Student: The target is ribosomal-protein-alanine N-acetyltransferase from unclassified Hyphomicrobiales: MRPWRRRAILLRDLRAEDAPALARLHGLAFHRGWGEDEFEQLLAASSSLGEAASFSRGGGLQGFVLSRIAGVEAEILSIVVDPPARRQGVARSLLSRHLDRLRERGVREVFLEVDEGNQPALAFYETFGLKTVGRRRGYYPRSSGGRGGALVLRCDLDG

The starting minibinder is: DDDDDDEAYEILQSLINAIYELAVKRGDSNAKTIRKSLQEFAEEVKNSDNEYRRYRTLSFFYRILERIRSR

Predicted complex (target, then binder):
């Protein structure tokens, strides 16, 4: 018999030097991963907000969340967890902290786009009160192959 | 190729101007902050050859425009 182990999840702000790790994790999660240069530019933008998760101080990055903010609205660009770290509460810790950070920045509405076929992600987002408000066709790269729509989800952050 | 990037950038700049002018007309106190943020995002995708990121950036700009228009 093996008892499961609860691991502390340490959260910190994303830094420019995280770009290689973000690109690696993003590439594992998506057919069209973003490159290091793209993450570097996103992390340099003053209107971006993001957090990294690890299991120990100075330890490897186990997941991240990244948003961009314009006024009272934000879009979650990506939330990714390293496959070996999944089902240990990392995504939940990241998103919970991130939504609090967005509220502190004055954000009142948060949007994200998710592949309509990604049932695990849809179920996860529903537990945070994210609700489908639209569907985007053709917003996935057409030249990449893979035909599918995205759902647009929305969460209100004001009380 | 460079011409295509310039066209996308000009489209984003036109949207920024339209969003800003409408936000000002509607008395939105975030008008200047919105313009600054959108300019950062337009610059970010100007150097990207990722078509998906451009689509998401355009979608985000249109969502903000719809929000201000509906108020």
């Amino acid at each position: 018999m093996r008892p499961w182990r609860r691991r502390a999840i340490l959260l910190r702000d994303l830094r420019a030097e995280d770009a290689p790790a973000l690109a690696r994790l993003h590439g594992l999660a998506f057919h069209r991963g973003w490159g290091e240069d793209e993450f570097e530019q996103l992390l340099a933008a003053s209107s971006s907000l993001g957090e990294a998760a690890s299991f120990s101080r100075g330890g490897g990055l186990q997941g991240f969340v990244l948003s961009r903010i314009a006024g009272v609205e934000a879009e979650i660009l990506s939330i990714v967890v390293d496959p070996p770290a999944r089902r240990q509460g990392v995504a939940r810790s990241l998103l919970s902290r991130h939504l609090d950070r967005l509220r502190e920045r004055g954000v009142r509405e948060v949007f994200l786009e998710v592949d309509e076929g990604n049932q695990p992600a849809l179920a996860f987002y529903e537990t945070f009160g994210l609700k489908t408000v639209g569907r985007r066709r053709g917003y996935y790269p057409r030249s990449s192959g893979g035909r599918g729509g995205a759902l647009v989800l929305r969460c209100d952050l004001d009380g | 190729d460079d011409d295509d990037d310039d066209e996308a950038y000009e489209i984003l700049q036109s949207l920024i101007n339209a969003i800003y002018e409408l936000a000002v007309k509607r008395g939105d106190s975030n008008a200047k902050t919105i313009r600054k943020s959108l300019q950062e995002f337009a610059e970010e995708v100007k150097n990207s050859d990722n078509e998906y990121r451009r689509y998401r950036t355009l979608s985000f700009f249109y969502r903000i425009l719809e929000r201000i228009r509906s108020r």

Tutor: All structures and binding outcomes here are computed predictions, not measurements.

Student: Would Glu51Gln + Arg56His + Arg67His strengthen the binder's predicted grip?

Tutor: No, the modelled grip weakens. In the binder's third helix, Arg56 forms a salt bridge with target Glu75 and hydrogen bonds with target Arg68, Ile76 and Leu77; histidine manages only a hydrogen bond to Glu75. His67 gives up salt bridges to target Glu73 and Glu109, while position 51 makes no steady contact either way. Shorter, mostly neutral histidines probably suit this acidic surface less well.

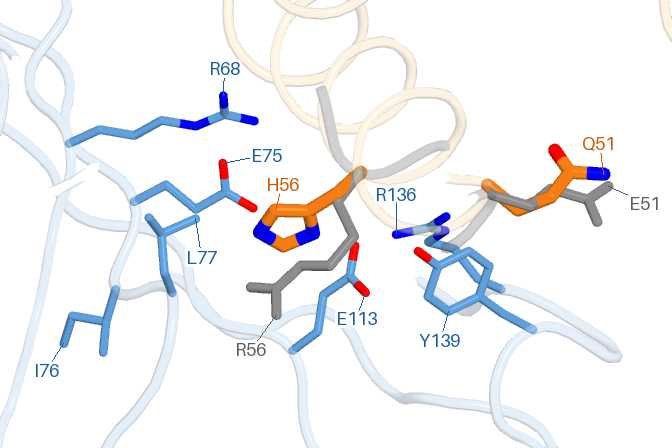
Arg56His and Glu51Gln, with old side chains gray, new ones orange, and target residues including Glu75, Ile76 and Leu77 blue. Only one of the repeated predictions is pictured each time, with dashes for its possible hydrogen bonds; only those that persist from model to model count as bonds in the text.

Student: Is Ser37His + Ser59Tyr + Arg67Asn an upgrade?

Tutor: No, a predicted downgrade. His37 loses serine's hydrogen bond to target Ser47. Tyr59 exchanges a hydrogen bond to target Glu113 for packing against target Arg136 and Val152, and Asn67 replaces salt bridges with hydrogen bonds. Any of these could contribute.

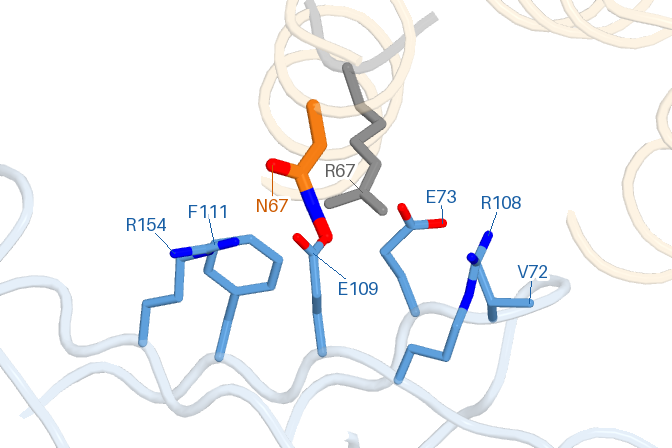
Arg67Asn beside target Glu73 and Glu109.

Student: Say whether Arg67Gln raises predicted binding.

Tutor: It doesn't; computed binding is flat. Glutamine still rests against target Glu73 but forms no salt bridges, suggesting that those at position 67 are dispensable. The starting design remains the template.

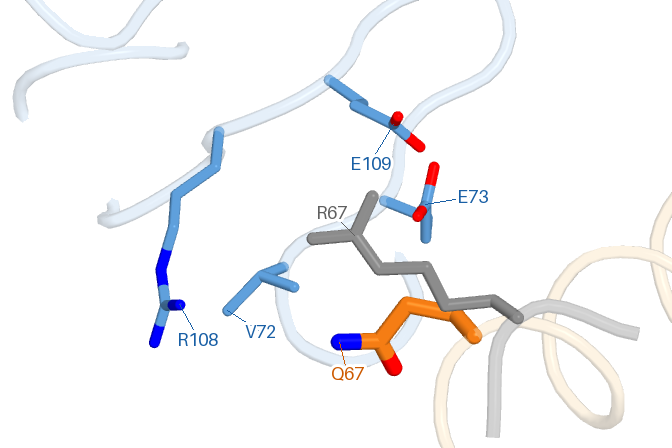
Arg67Gln near target Val72, Glu73 and Glu109.

Student: Does the Arg56Tyr variant lose affinity for the target?

Tutor: Yes, predicted affinity falls sharply. No reliable bound arrangement emerges, so tyrosine's contacts are unknown. A neutral ring presumably cannot reproduce arginine's pairing with target Glu75 and its hydrogen bonds to the neighbouring backbone.

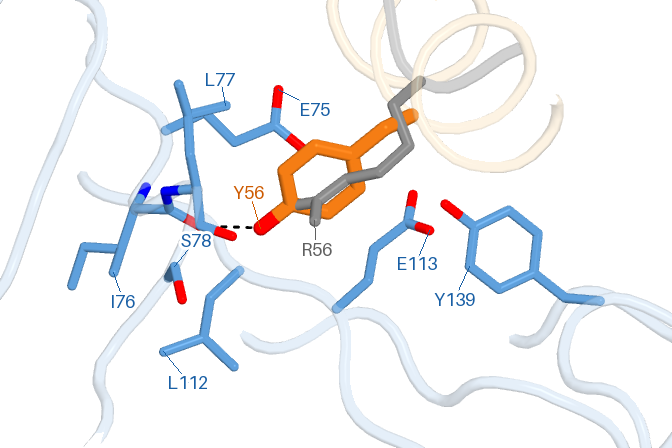
Arg56Tyr with target Glu75, Ile76 and Leu77.

Student: Would Ser59Arg strengthen the grip?

Tutor: Yes, it strengthens predicted binding, and this design becomes the template. Serine's hydrogen bond to target Glu113 becomes a salt bridge. The arginine also lies against target Arg136, but its gains apparently outweigh the repulsion between like charges.

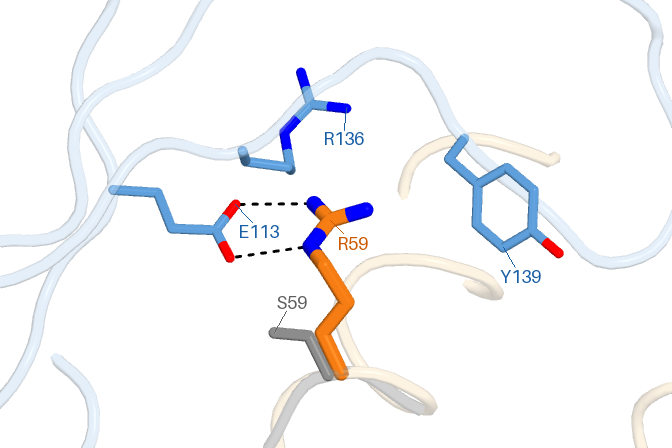
Ser59Arg with target Glu113, Arg136 and Tyr139.

Student: Is Tyr52Glu an upgrade?

Tutor: Yes, a computed upgrade, and it joins the template. Tyr52, early in the third helix, has no steady contact in the Ser59Arg design. Glutamate just grazes target Arg32, while binder Ile64 gains packing against target Ala70 and Glu73. Charge attraction may help, though so faint a contact explains little.

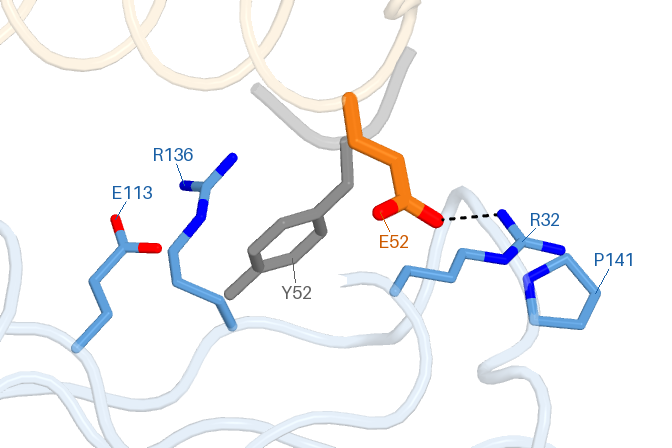
Tyr52Glu with target Arg32 and Pro141.

Student: Say whether Phe41Gln raises binding.

Tutor: It doesn't; it lowers predicted binding greatly. In the second helix, Phe41 nestles against target Leu42, Ser47 and Arg68. Glutamine gains a hydrogen bond to target Ile69's backbone but leaves Leu42, and binder Ser37 and Glu40 lose their hydrogen bonds to target Ser47. The ring may steady this stretch of the template.

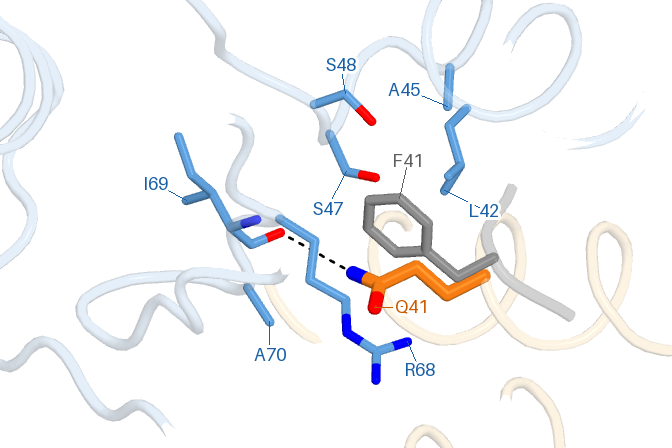
Phe41Gln among target Leu42, Ser47, Arg68 and Ile69.

Student: Does the Glu44Pro variant lose affinity?

Tutor: No, modelled affinity is preserved, and the template stays. Binder Glu44 touches target Gln41 and Leu42; proline keeps only the former. Proline often disrupts helices, and some nearby contacts disappear, so the contacts don't explain this tolerance.

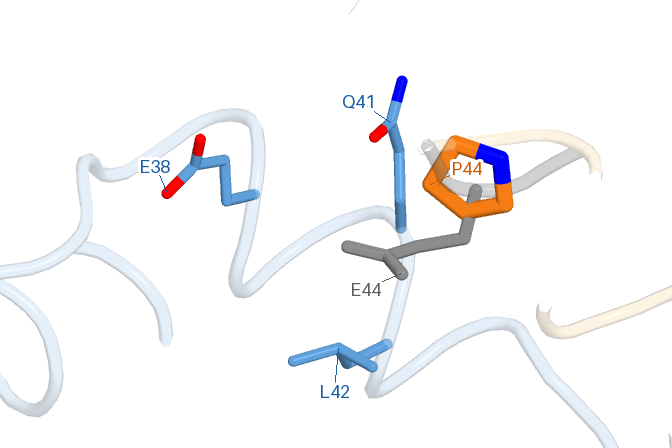
Glu44Pro facing target Glu38, Gln41 and Leu42.

Student: Would Lys36Arg + Glu51Phe + Phe60Ser tighten the grip?

Tutor: No, the predicted grip is far weaker, with no dependable placement of the binder. In the template, Lys36 brushes target Ser46, Glu51 meets target Tyr140, and Phe60 sits among target Arg68, Ala70, Glu75 and Phe111. Emptying that pocket is a plausible cause, but Phe60Ser is not isolated here.

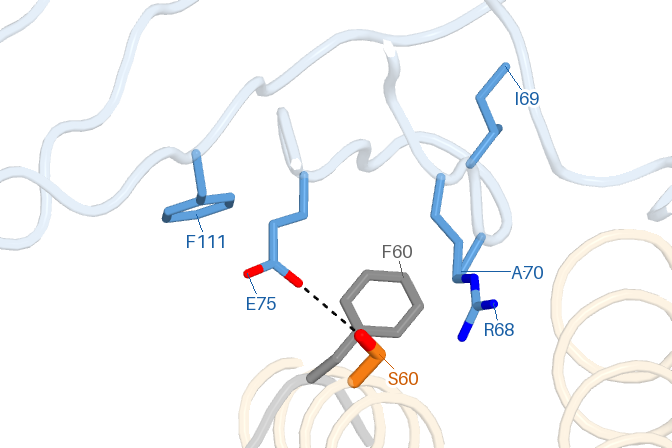
Phe60Ser amid target Arg68, Ala70, Glu75 and Phe111.

Student: Is Glu44Ala an upgrade?

Tutor: No, more of a predicted sidegrade, so the template is unchanged. Like proline, alanine keeps contact with target Gln41 and loses target Leu42. The binder seems not to need a charge here.

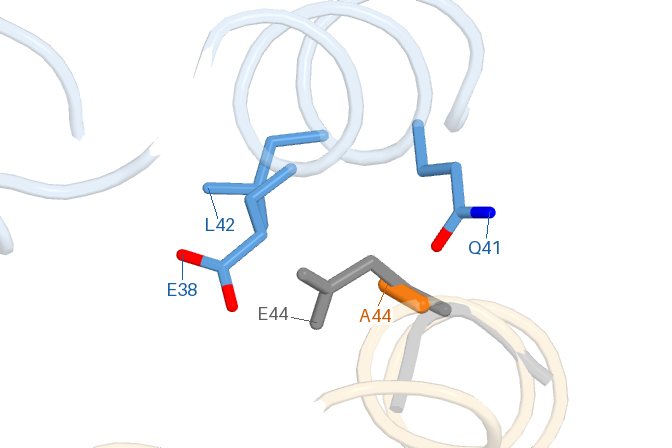
Glu44Ala beside target Gln41 and Leu42.

Student: Say whether Arg63Ser + Ile64Leu + Arg67Asn raises binding.

Tutor: It doesn't; it lowers computed binding. Ser63 still touches target Phe111 and adds a hydrogen bond to target Arg136. Leu64 trades target Ala70 for Phe111, and Asn67 swaps its salt bridges for hydrogen bonds to target Glu109 and Arg154. The whole binder shifts and loses some second-helix contacts, which may outweigh the gains.

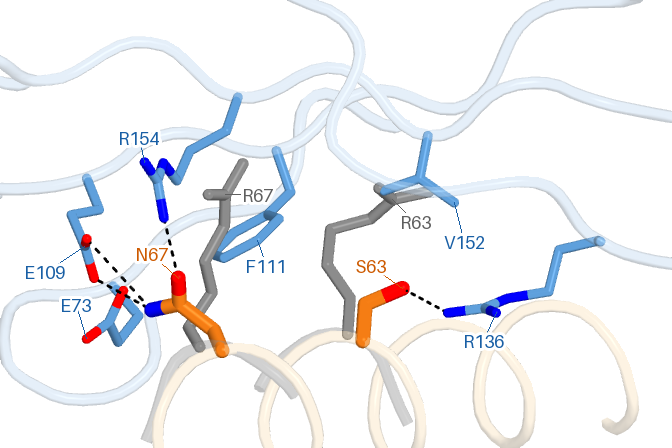
Arg67Asn and Arg63Ser near target Glu109, Phe111, Arg136 and Arg154, with the old binder laid onto the new pose.

Student: Does the Lys36Glu + Phe41Ala + Arg53Gln variant lose affinity?

Tutor: Yes, a large loss is predicted. Glu36 loses a faint contact with target Ser46, and Ala41 scarcely reaches target Arg68, forfeiting the ring's packing. Gln53 retains neither arginine's salt bridge to target Glu38 nor its contact with target Trp34. Stripping neighbouring patches together probably loosens the fit.

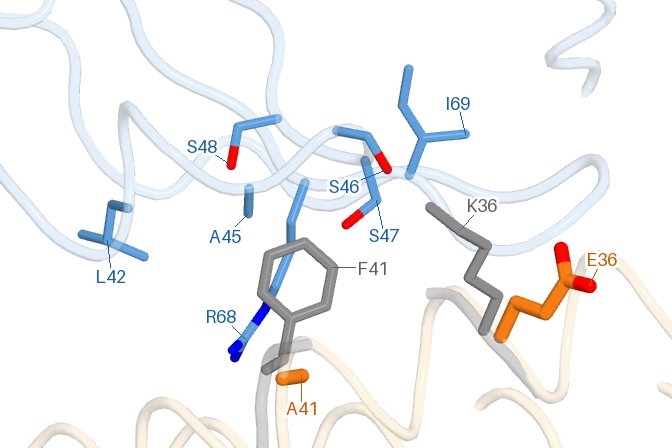
Phe41Ala and Lys36Glu with target Leu42, Ser46, Ser47 and Arg68.

Student: Would Arg26Lys + Glu44Ala + Arg53Leu strengthen the grip?

Tutor: Yes, modelled binding strengthens, and all three mutations enter the template. Leu53 gives up the salt bridge but packs against target Trp34, Glu38 and now Leu42, while binder Glu52 gains a hydrogen bond to Trp34. Position 26 makes no steady contact, and Ala44 keeps touching target Gln41 and Leu42. Since Glu44Ala alone changes little, leucine's hydrophobic fit is the likeliest explanation, though it is not isolated.

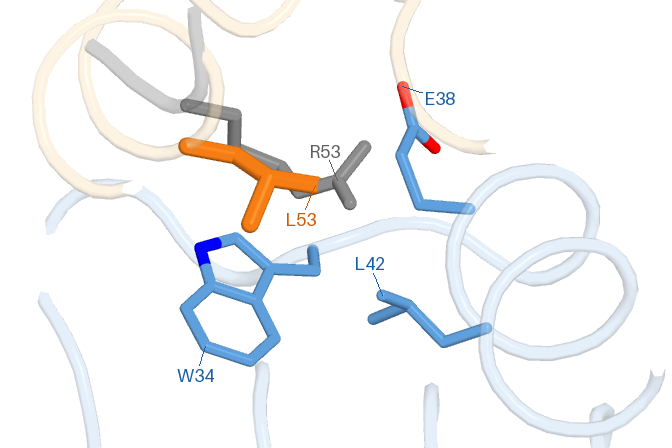
Arg53Leu against target Trp34, Glu38 and Leu42.

Student: Is Asp49Tyr + Phe60Tyr + Arg67His an upgrade?

Tutor: No, an expected downgrade. Binder loop position 49 only skims target Glu38 either way. Tyr60 hydrogen-bonds to the backbone of target Arg68 and Ala70 but loses packing against Ala70 and Phe111, and His67 loses the salt bridges. Those appear dispensable in Arg67Gln, so the added hydroxyl at 60 is a reasonable suspect.

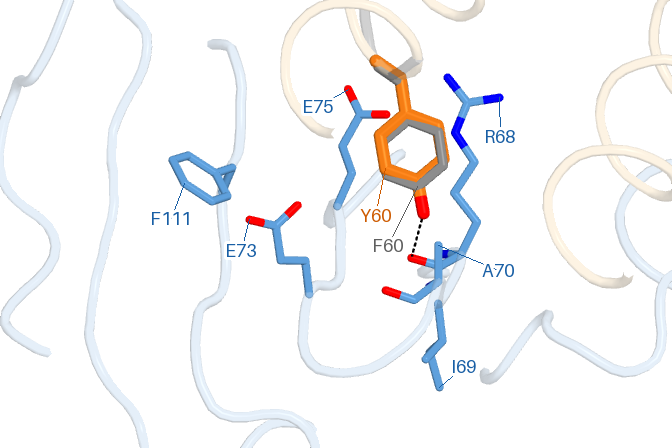
Phe60Tyr among target Arg68, Ala70, Glu75 and Phe111.

Student: Say whether Phe41Gln raises binding on this template.

Tutor: It doesn't; predicted binding is flat, and phenylalanine stays. Here the ring touches target Ala45, Ser47 and Arg68, while glutamine hydrogen-bonds to target Ser47, Ser48 and Arg68. The earlier large penalty may vanish because binder Leu53 now covers target Leu42 in the ring's place.

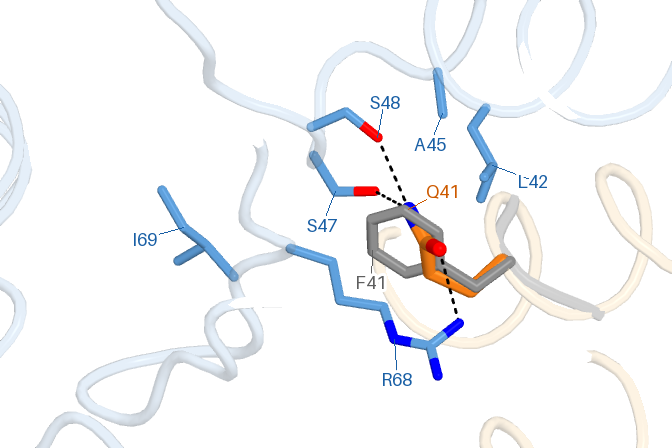
Phe41Gln with target Leu42, Ser47, Ser48 and Arg68.

Student: Does the Asn30Gln variant lose affinity?

Tutor: No, computed affinity is preserved, and the template stands. Either amide in this binder loop rests against target Gly71. Binder Ser37 loses its hydrogen bond to target Ile69's backbone, apparently at little cost.

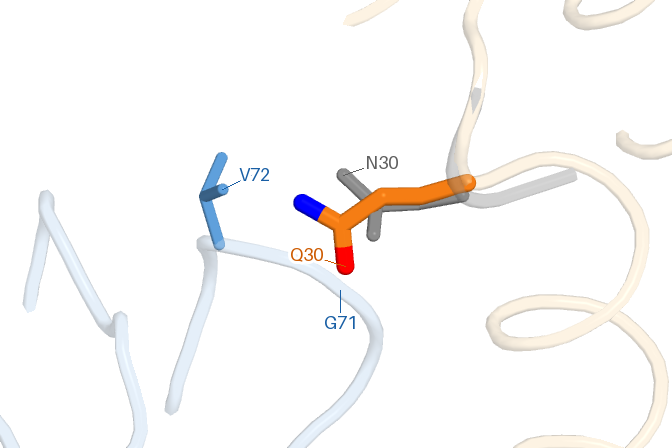
Asn30Gln beside target Gly71 and Val72.

Student: Which design is best overall?

Tutor: The one carrying Arg26Lys + Glu44Ala + Tyr52Glu + Arg53Leu + Ser59Arg. It has a confidently modelled interface and is predicted to bind far better than the start: DDDDDDEAYEILQSLINAIYELAVKKGDSNAKTIRKSLQEFAEAVKNSDNEELRYRTLRFFYRILERIRSR

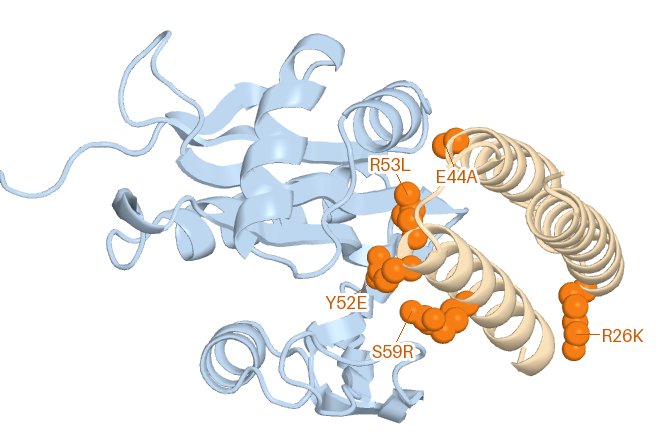
The final complex, with the target pale blue, the binder pale orange and the mutated side chains as orange spheres.

Student: What does this target want from a binder?

Tutor: The predictions favor arginines at binder positions 56 and 59, paired with target Glu75 and Glu113. They also favor glutamate at 52 and, judging from combined mutations, phenylalanine at 60 beside target Ala70 and Phe111, and leucine at 53 against target Trp34 and Leu42. On the second helix, Ser37 and Glu40 supply hydrogen bonds around target Ser47. Phenylalanine is the safer choice at binder position 41, where glutamine is tolerated only in the template containing Leu53.

Binder positions 30, 44 and 67 accept the single mutations tried, without gain. The predictions argue against replacing Arg56, putting a polar side chain at 60, or removing the packing at 41 and 53 together.